Designing a minibinder against a Sphingobium glyoxalase-family protein

The starting design is a 67-residue minibinder that lays its first strand alongside a strand of its target, the glyoxalase/bleomycin resistance protein/dioxygenase of Sphingobium sp. MI1205. All structures and outcomes here are computed, and none has been confirmed by experiment.

Target: MARSHAFYREVLGFEEGESLAIDDQYHALLGVTGSFSLRSQFLRLGGLVIELLDWSAMREESAGLLPLYRVGLTHLSFEVDDLDATLTKVTAFGGTVLHDSRSTFALPHMSGEVVFVTDPDGVRIELNAFPAPLYLGGRSANDEQGG

Starting design: RRRRPRRVWVGEAVELPDGSVAPFQELVDDPDGNYRALDVRVEDNRVVVRVSVDGEEVDVVYDPVRR

Predicted structure:
């Protein structure tokens, strides 16, 4: 939807690329049948490119908020400089802040904050404000059995 | 204020050989070039992600969450 690309631009700093109206000649590529209306919008952030698909003519079914342990791709994660400022923009541009997910951590060499939000279409996005030498939820193998 | 995120990760979950599920994350982009994704593998019923941080390789281990 149009709200989603504004979200990625204004909240996360993506830049607009091409926008395409896509019609029935792409049925095989898209795995759909019947008539549809689809607009594609490319967005860029440094070396990252994403393509948003707006299926405005199709009846949309929301899957709701998917759990992080469902097999497959679960979320995107962005390291931001100012978490609270970013969260204000999330709400302003149609996203939702999952307030119960907000967590802080303090390790001997770093501290930070992390929270999950959704974009306007319910896509799970993690926002973190910390120098993160380790992946969230993981641990260094060098430390695991040293003792 | 316009923000360009520094690092971008993608979150995933995979089924391990014993049928359990492990969530993990992979680096997608680091515009400063300090982090580089090197490898993702399954080992000893865990996900192991190898990352280079300023030229030093680190293995990050993700255990299954539960059945």
């Amino acid at each position: 939807m149009a709200r989603s690309h504004a979200f990625y631009r204004e909240v996360l700093g993506f830049e607009e690329g091409e926008s395409l109206a896509i019609d029935d000649q792409y049925h095989a590529l898209l795995g759909v049948t019947g008539s549809f209306s689809l607009r594609s919008q490319f967005l860029r952030l440094g070396g990252l490119v994403i393509e948003l698909l707006d299926w405005s003519a199709m009846r949309e079914e929301s899957a709701g908020l998917l759990p992080l342990y469902r097999v497959g791709l679960t979320h995107l994660s962005f390291e931001v400089d100012d978490l609270d400022a970013t969260l204000t923009k999330v709400t302003a541009f149609g996203g939702t802040v999952l307030h119960d997910s907000r967590s802080t951590f303090a390790l001997p060499h770093m501290s930070g904050e992390v929270v999950f939000v959704t974009d306007p279409d319910g896509v799970r996005i993690e926002l973190n404000a910390f120098p993160a030498p380790l992946y969230l939820g993981g641990r260094s193998a060098n430390d695991e059995q040293g003792g | 204020r316009r923000r360009r995120p520094r690092r971008v990760w993608v979150g995933e979950a995979v089924e391990l050989p014993d049928g359990s599920v492990a969530p993990f994350q992979e680096l997608v982009d680091d515009p400063d070039g300090n982090y580089r994704a090197l490898d993702v593998r399954v080992e000893d019923n865990r996900v192991v992600v190898r990352v280079s941080v300023d030229g030093e390789e680190v293995d990050v281990v993700y255990d299954p969450v539960r059945r």

Binder residues between Arg6 and Ala13 form backbone hydrogen bonds with the target from Glu79 back to Gly72. At one end, binder Pro5 rests on a hydrophobic patch of target Leu12, Leu45 and Phe78. The binder's fifth strand meets the target loop around Arg139. Each variant changes the incumbent, the best binder so far, and is compared with it.

1. Q: What do R3V, W9Y and A13E do? A: Predicted affinity is lower. Binder Trp9 lay against target Ser77, and binder Ala13 against target Tyr69. A charged glutamate may suit that aromatic neighbor poorly, but the variant cannot be placed reliably, so the cause is uncertain.

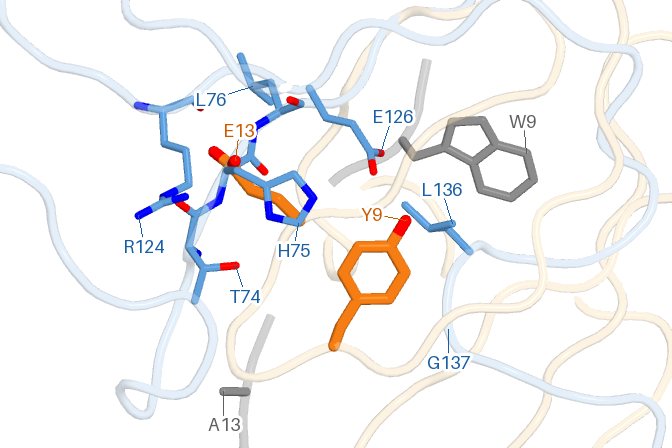
W9Y and A13E, laid onto the earlier pose near target Thr74, His75 and Glu126, with old side chains gray, new ones orange and target residues blue. Here and below, any dashes link polar atoms that lie close in one sampled model; a bond that most other predictions lack is treated as absent in the text.

2. Q: How do P5V and W9F fare? A: They bring a predicted gain and are carried forward. Binder Val5 keeps the hydrophobic patch, while Phe9 keeps the backbone bond to target Ser77 and leans on target Tyr135. Valine's preference for extended backbone or the aromatic pairing could each help; their effects cannot be separated.

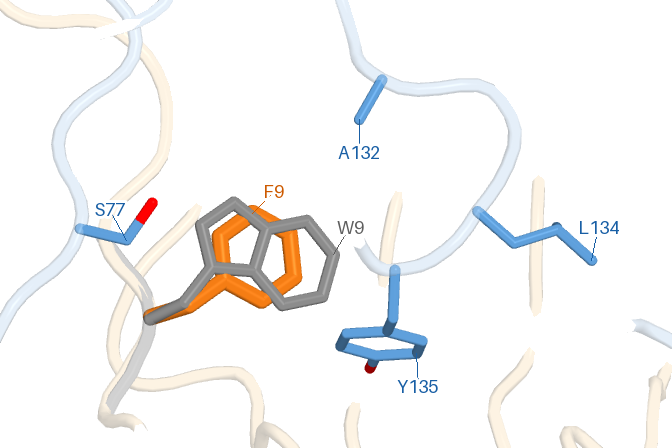
W9F beside target Ser77, Leu134 and Tyr135.

3. Q: What follows from V5R, F9Y, V21P and Q25V? A: A large predicted loss, with no dependable placement. Binder Arg5 would bring charge to the hydrophobic patch, Pro21 could distort its strand, and Val25 cannot make glutamine's hydrogen bond to target Glu126. Any of these may contribute.

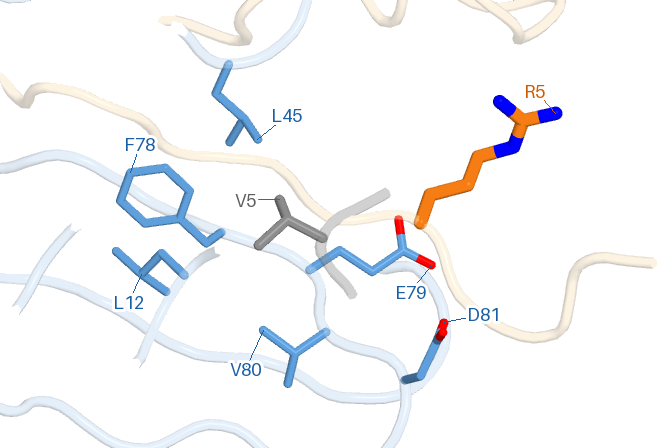
V5R, laid onto the earlier pose near target Leu12, Leu45 and Phe78.

4. Q: What about F9V, E12H, V51L and V58T? A: This variant is predicted to bind worse. Binder Phe9 and Val51 both met target Tyr135, so removing one's ring and enlarging the other may spoil that fit. The new pose is too uncertain to confirm this.

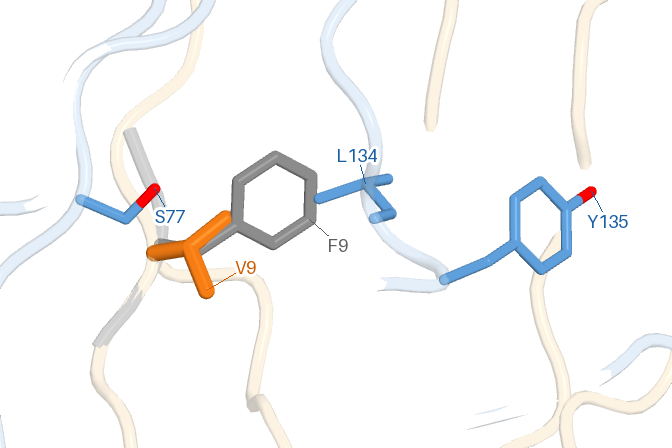
F9V near target Ser77, Leu134 and Tyr135.

5. Q: Where do R1H, G11A and Y35Q lead? A: Predicted affinity is higher, making this the incumbent. Binder Ala11 retains the backbone bonds to target Thr74 and His75 and adds a methyl group against the histidine, plausibly filling a small gap. Binder His1 has no stable partner, and Gln35 gives up tyrosine's hydrogen bond to the backbone of target Pro133. No single change can claim the gain.

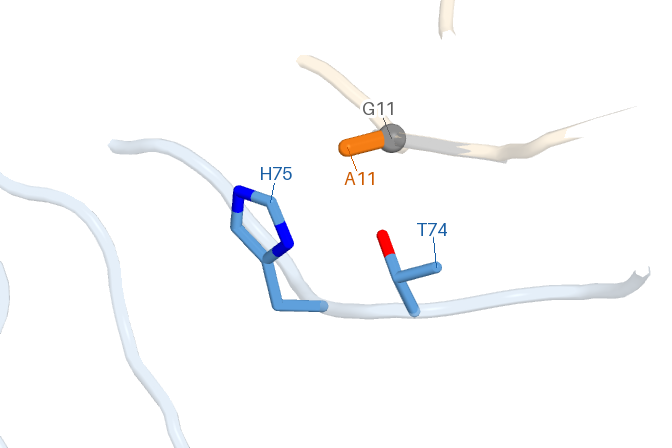
G11A beside target Thr74 and His75.

6. Q: What happens with V14A, P31L and D63K? A: The calculation strongly disfavors them and settles on no trustworthy pose. Binder Asp63 formed a salt bridge with target Arg139, which lysine cannot replace. Binder Val14 only grazed target Val71, and binder Pro31 had no lasting contact, so the interface says little about those changes.

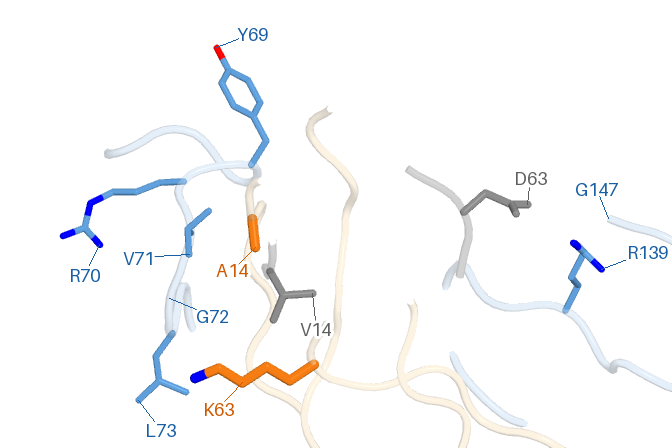
D63K and V14A, laid onto the earlier pose near target Arg139 and Val71.

7. Q: How do R3P, Q35Y and V51E compare? A: They give a predicted loss. The binder shifts, and its residue 3 leaves target Leu45 for the target helix at Ala85, Thr86 and Lys89. Binder Glu51 loses valine's contact with target Tyr135, perhaps because a carboxylate prefers water to an aromatic face.

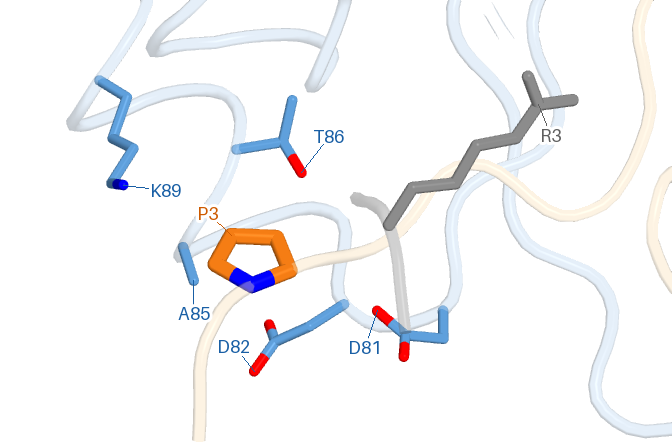
R3P near target Ala85, Thr86 and Lys89, with the old binder laid onto the new pose.

8. Q: And R3P, P31L and D63K? A: The variant is predicted to bind better and becomes the incumbent. In a shifted pose, binder Pro3 again meets the helix, Arg4 hydrogen-bonds to target Asp81, and binder Leu31 finds a hydrophobic partner in target Leu45. Binder Lys63 makes no lasting contact, so the old salt bridge appears dispensable here. Variant 6 shared P31L and D63K, suggesting that V14A was costly there or that the pair needs Pro3.

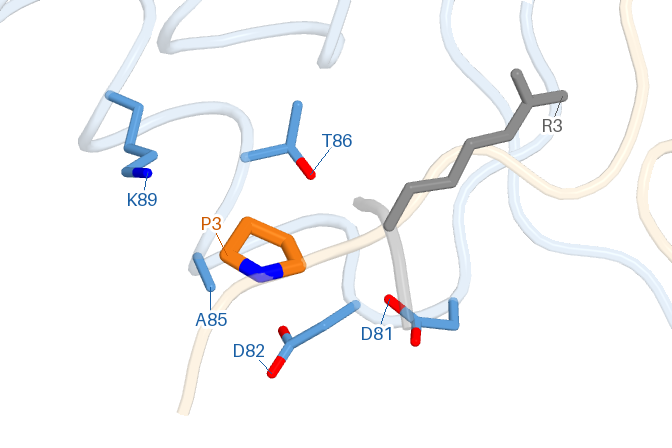
R3P near target Asp81, Ala85, Thr86 and Lys89, with the old binder laid onto the new pose.

9. Q: What comes of P3N, A13S, V60F and V61L? A: Predicted affinity is much lower. Binder Asn3 and Ser13 add hydrogen bonds, but the pose moves, and binder residue 61 loses its backbone bond to target Ala141. New polar contacts must pay for displacing water and may not offset disturbed packing.

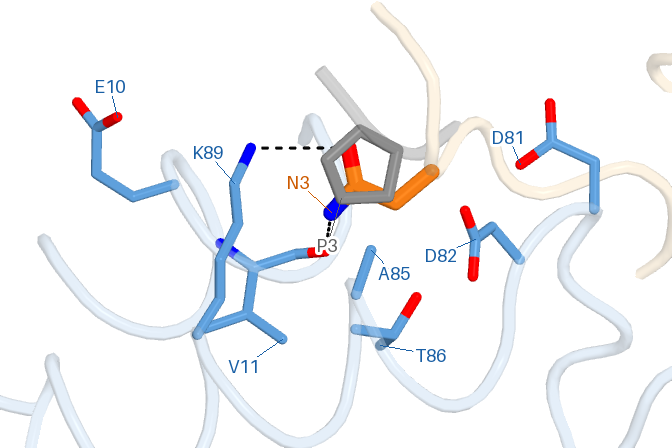
P3N among target Val11, Asp81, Thr86 and Lys89.

10. Q: What do H1R and Q35Y do? A: The pair is disfavored by the calculation. Binder residue 1 loses a faint touch on target Asp81 and Asp82, binder Tyr35 only brushes target Tyr135, and binder Phe9 no longer rests on target Ser77. These small differences do not clearly explain the result.

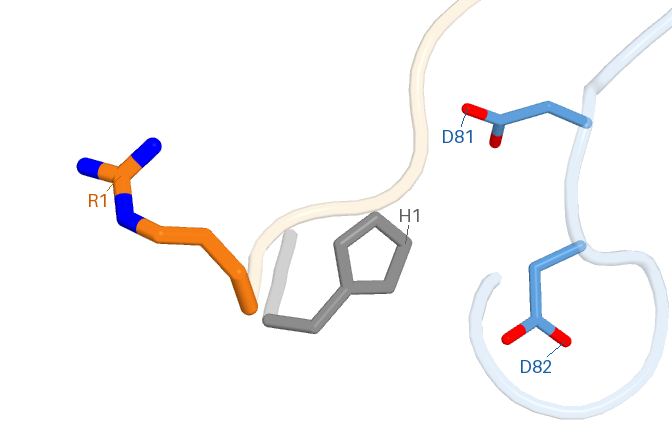
H1R near target Asp81 and Asp82.

11. Q: How do E12I, P23G, D29A and E56R fare? A: They yield a predicted gain, and all are kept. Binder Ile12 lies against target Leu73 as glutamate did, but is a likelier match, being hydrophobic and suited to strands. Binder Ala29 gives up a hydrogen bond to target Gly47, while binder Leu31 gains contact with target Gly46. Binder Gly23 and Arg56 touch little or nothing, though indirect effects are possible.

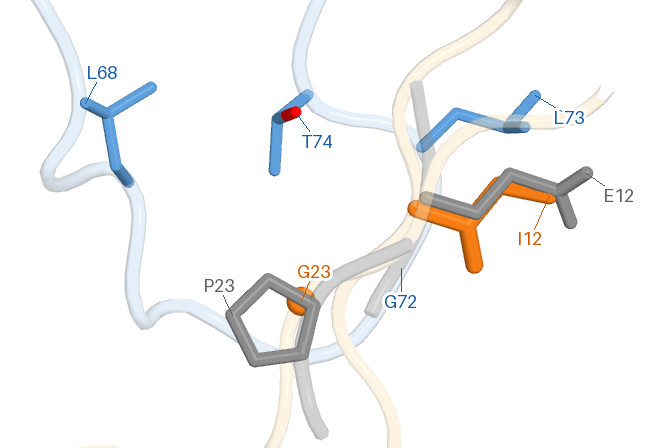
E12I and P23G, with target Leu68, Gly72, Leu73 and Thr74.

12. Q: What about P3R, V5R, A11G and L27P? A: This variant is predicted to bind far worse, and its position is unresolved. Arginines replace the binder's nonpolar contacts with the helix and the hydrophobic patch, and glycine removes the methyl against target His75. Binder Pro27 may also disrupt the second strand.

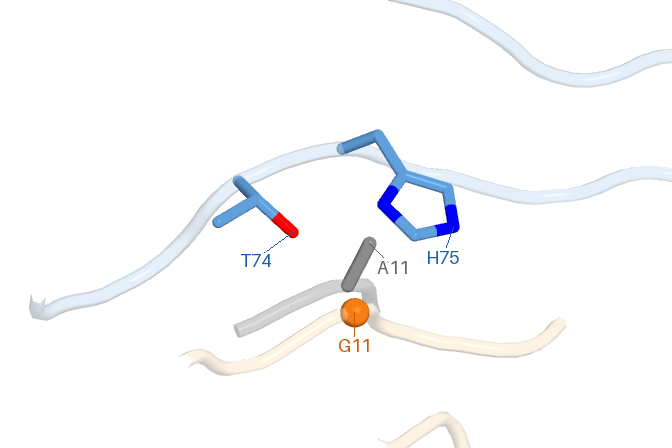
A11G beside target Thr74 and His75.

13. Q: What if V5P and A11G restore starting residues, alongside V58F? A: The predicted loss is large. Binder Pro5 still covers the patch, but the pose shifts and Arg4 loses its bonds to target Asp81, possibly because proline constrains the neighboring backbone. Binder Gly11 keeps its hydrogen bonds but has no side chain to set against target His75.

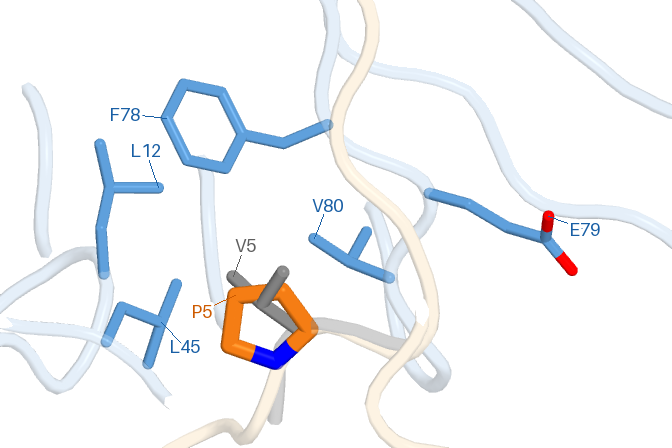
V5P against target Leu12, Leu45 and Phe78.

14. Q: Where do A22V, A37T and V58F lead? A: To much lower predicted affinity. None of the new side chains holds a target contact, yet the binder moves, parting its Val28 from target Leu48 and its Leu31 from target Leu45. Extra bulk may reshape the binder's own sheet, but direct contacts offer no explanation.

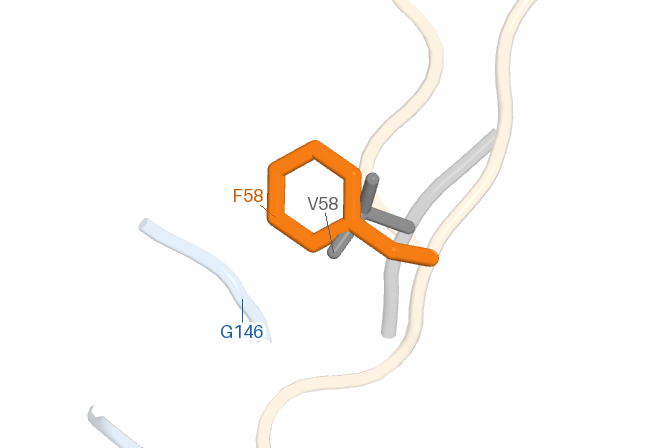
V58F with target Gly146, the old binder laid onto the new pose.

15. Q: What follows from P3V, F9H, I12Q and R46P? A: They are heavily disfavored by the calculation. Binder Val3 still reaches the helix but misses target Lys89. Binder His9 and Gln12 set more polar groups against target Tyr135 and Leu73, and binder Pro46 may strain its strand. The pose shifts, and no one cause stands out.

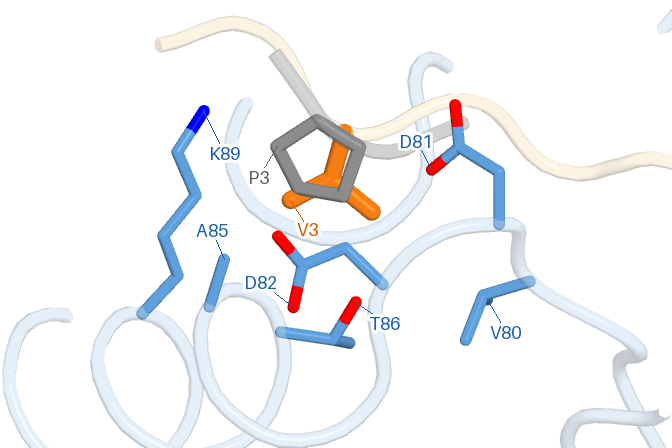
P3V near target Val80, Ala85, Thr86 and Lys89.

16. Q: What happens with R6M, L31E and V53R? A: Binding is predicted to be far worse. Binder Met6 keeps the backbone pairing with target Glu79 but forfeits the salt bridge. Binder Glu31 leaves target Leu45 and Gly46, and binder Arg53 leaves target Leu136. Charge seems to be removed where it had a partner and added where the surface is greasy.

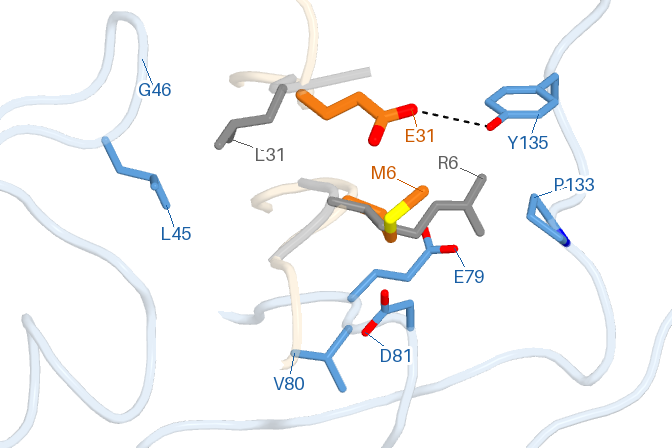
R6M and L31E, with target Glu79, Asp81, Leu45 and Gly46.

17. Q: How do R4A, A13S, L31F and E57R compare? A: Predicted affinity is lower. Binder Ser13 trades contact with target Tyr69 for a hydrogen bond to the backbone of target Leu68. Binder Ala4 keeps only part of the bonding to target Asp81, binder Phe31 loses target Gly46, and binder Pro3 partly leaves the helix. These small costs may add up.

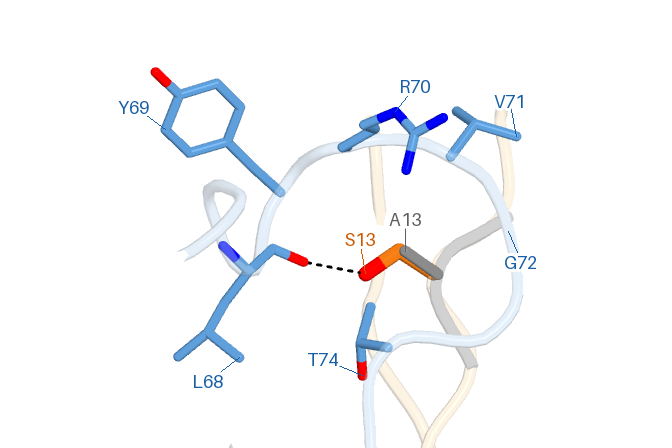
A13S near target Leu68, Tyr69 and Gly72.

18. Q: What do V5K and A11E do? A: They cause a large predicted loss, leaving no credible pose. Binder Lys5 would face the hydrophobic patch, and Glu11 would need room where a methyl met target His75. Burying either charge is probably costly.

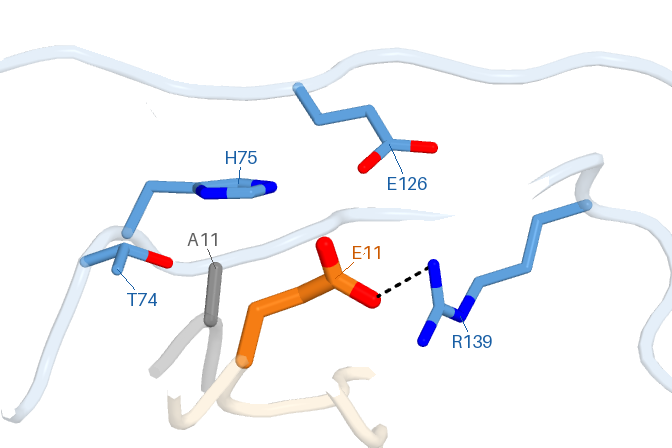
A11E near target Thr74, His75 and Glu126.

19. Q: What comes of V21T, R46N and D59S? A: Predicted affinity is about the same, and the incumbent stays. Binder Thr21, shaped much like valine, still rests on target Tyr69. Binder residues 46 and 59 have no stable target partner before or after, which may explain the tolerance.

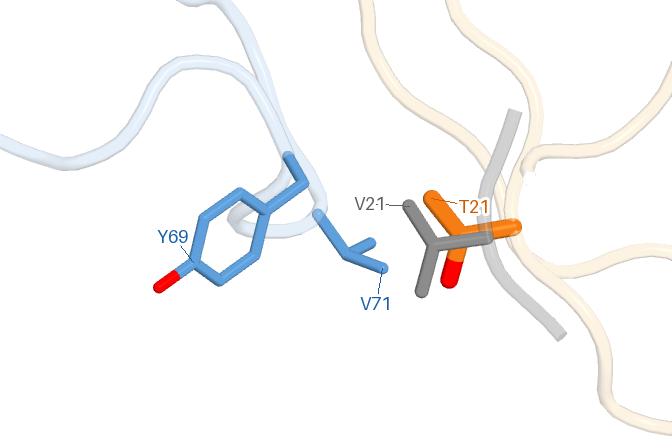
V21T beside target Tyr69 and Val71.

The best design is variant 11, which also carries the changes of variants 2, 5 and 8 and is predicted to bind far better than the start, with a confidently modelled interface.

Final design: HRPRVRRVFVAIAVELPDGSVAGFQELVADLDGNQRALDVRVEDNRVVVRVSVDGREVDVVYKPVRR

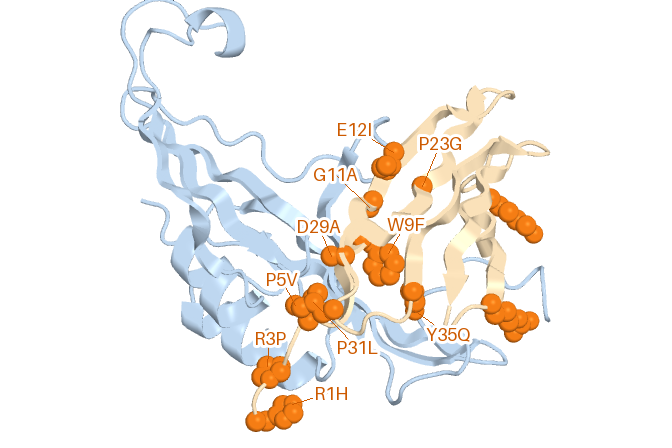
The whole final complex, with the target pale blue, the binder pale orange and side chains that differ from the start as orange spheres.

The predictions favor a binder whose residues 4 to 13 pair, backbone to backbone, with the target from Asp81 to Gly72. Along that stretch they favor binder Val5 on the hydrophobic patch, arginines at 6 and 7 for target Glu79, and phenylalanine at binder position 9. Small alanines at binder positions 11 and 13 suit target His75 and Tyr69, while binder Val8, Val10 and Ile12 cover target Phe78, Leu76 and Leu73. Around the strand, the favored design sets its Pro3 against the helix, its Gln25 within hydrogen-bonding reach of target Ser77 and Glu126, and its Val28, Leu31 and Val53 against target Leu48, Leu45 and Leu136.

Because changes came in groups, each preference is an inference. The predictions disfavor variants with charge at binder positions 5, 11, 13, 31, 51 or 53, a return to glycine at 11, or new prolines within strands, and they do not reward extra hydrogen bonds that come at the expense of nonpolar packing.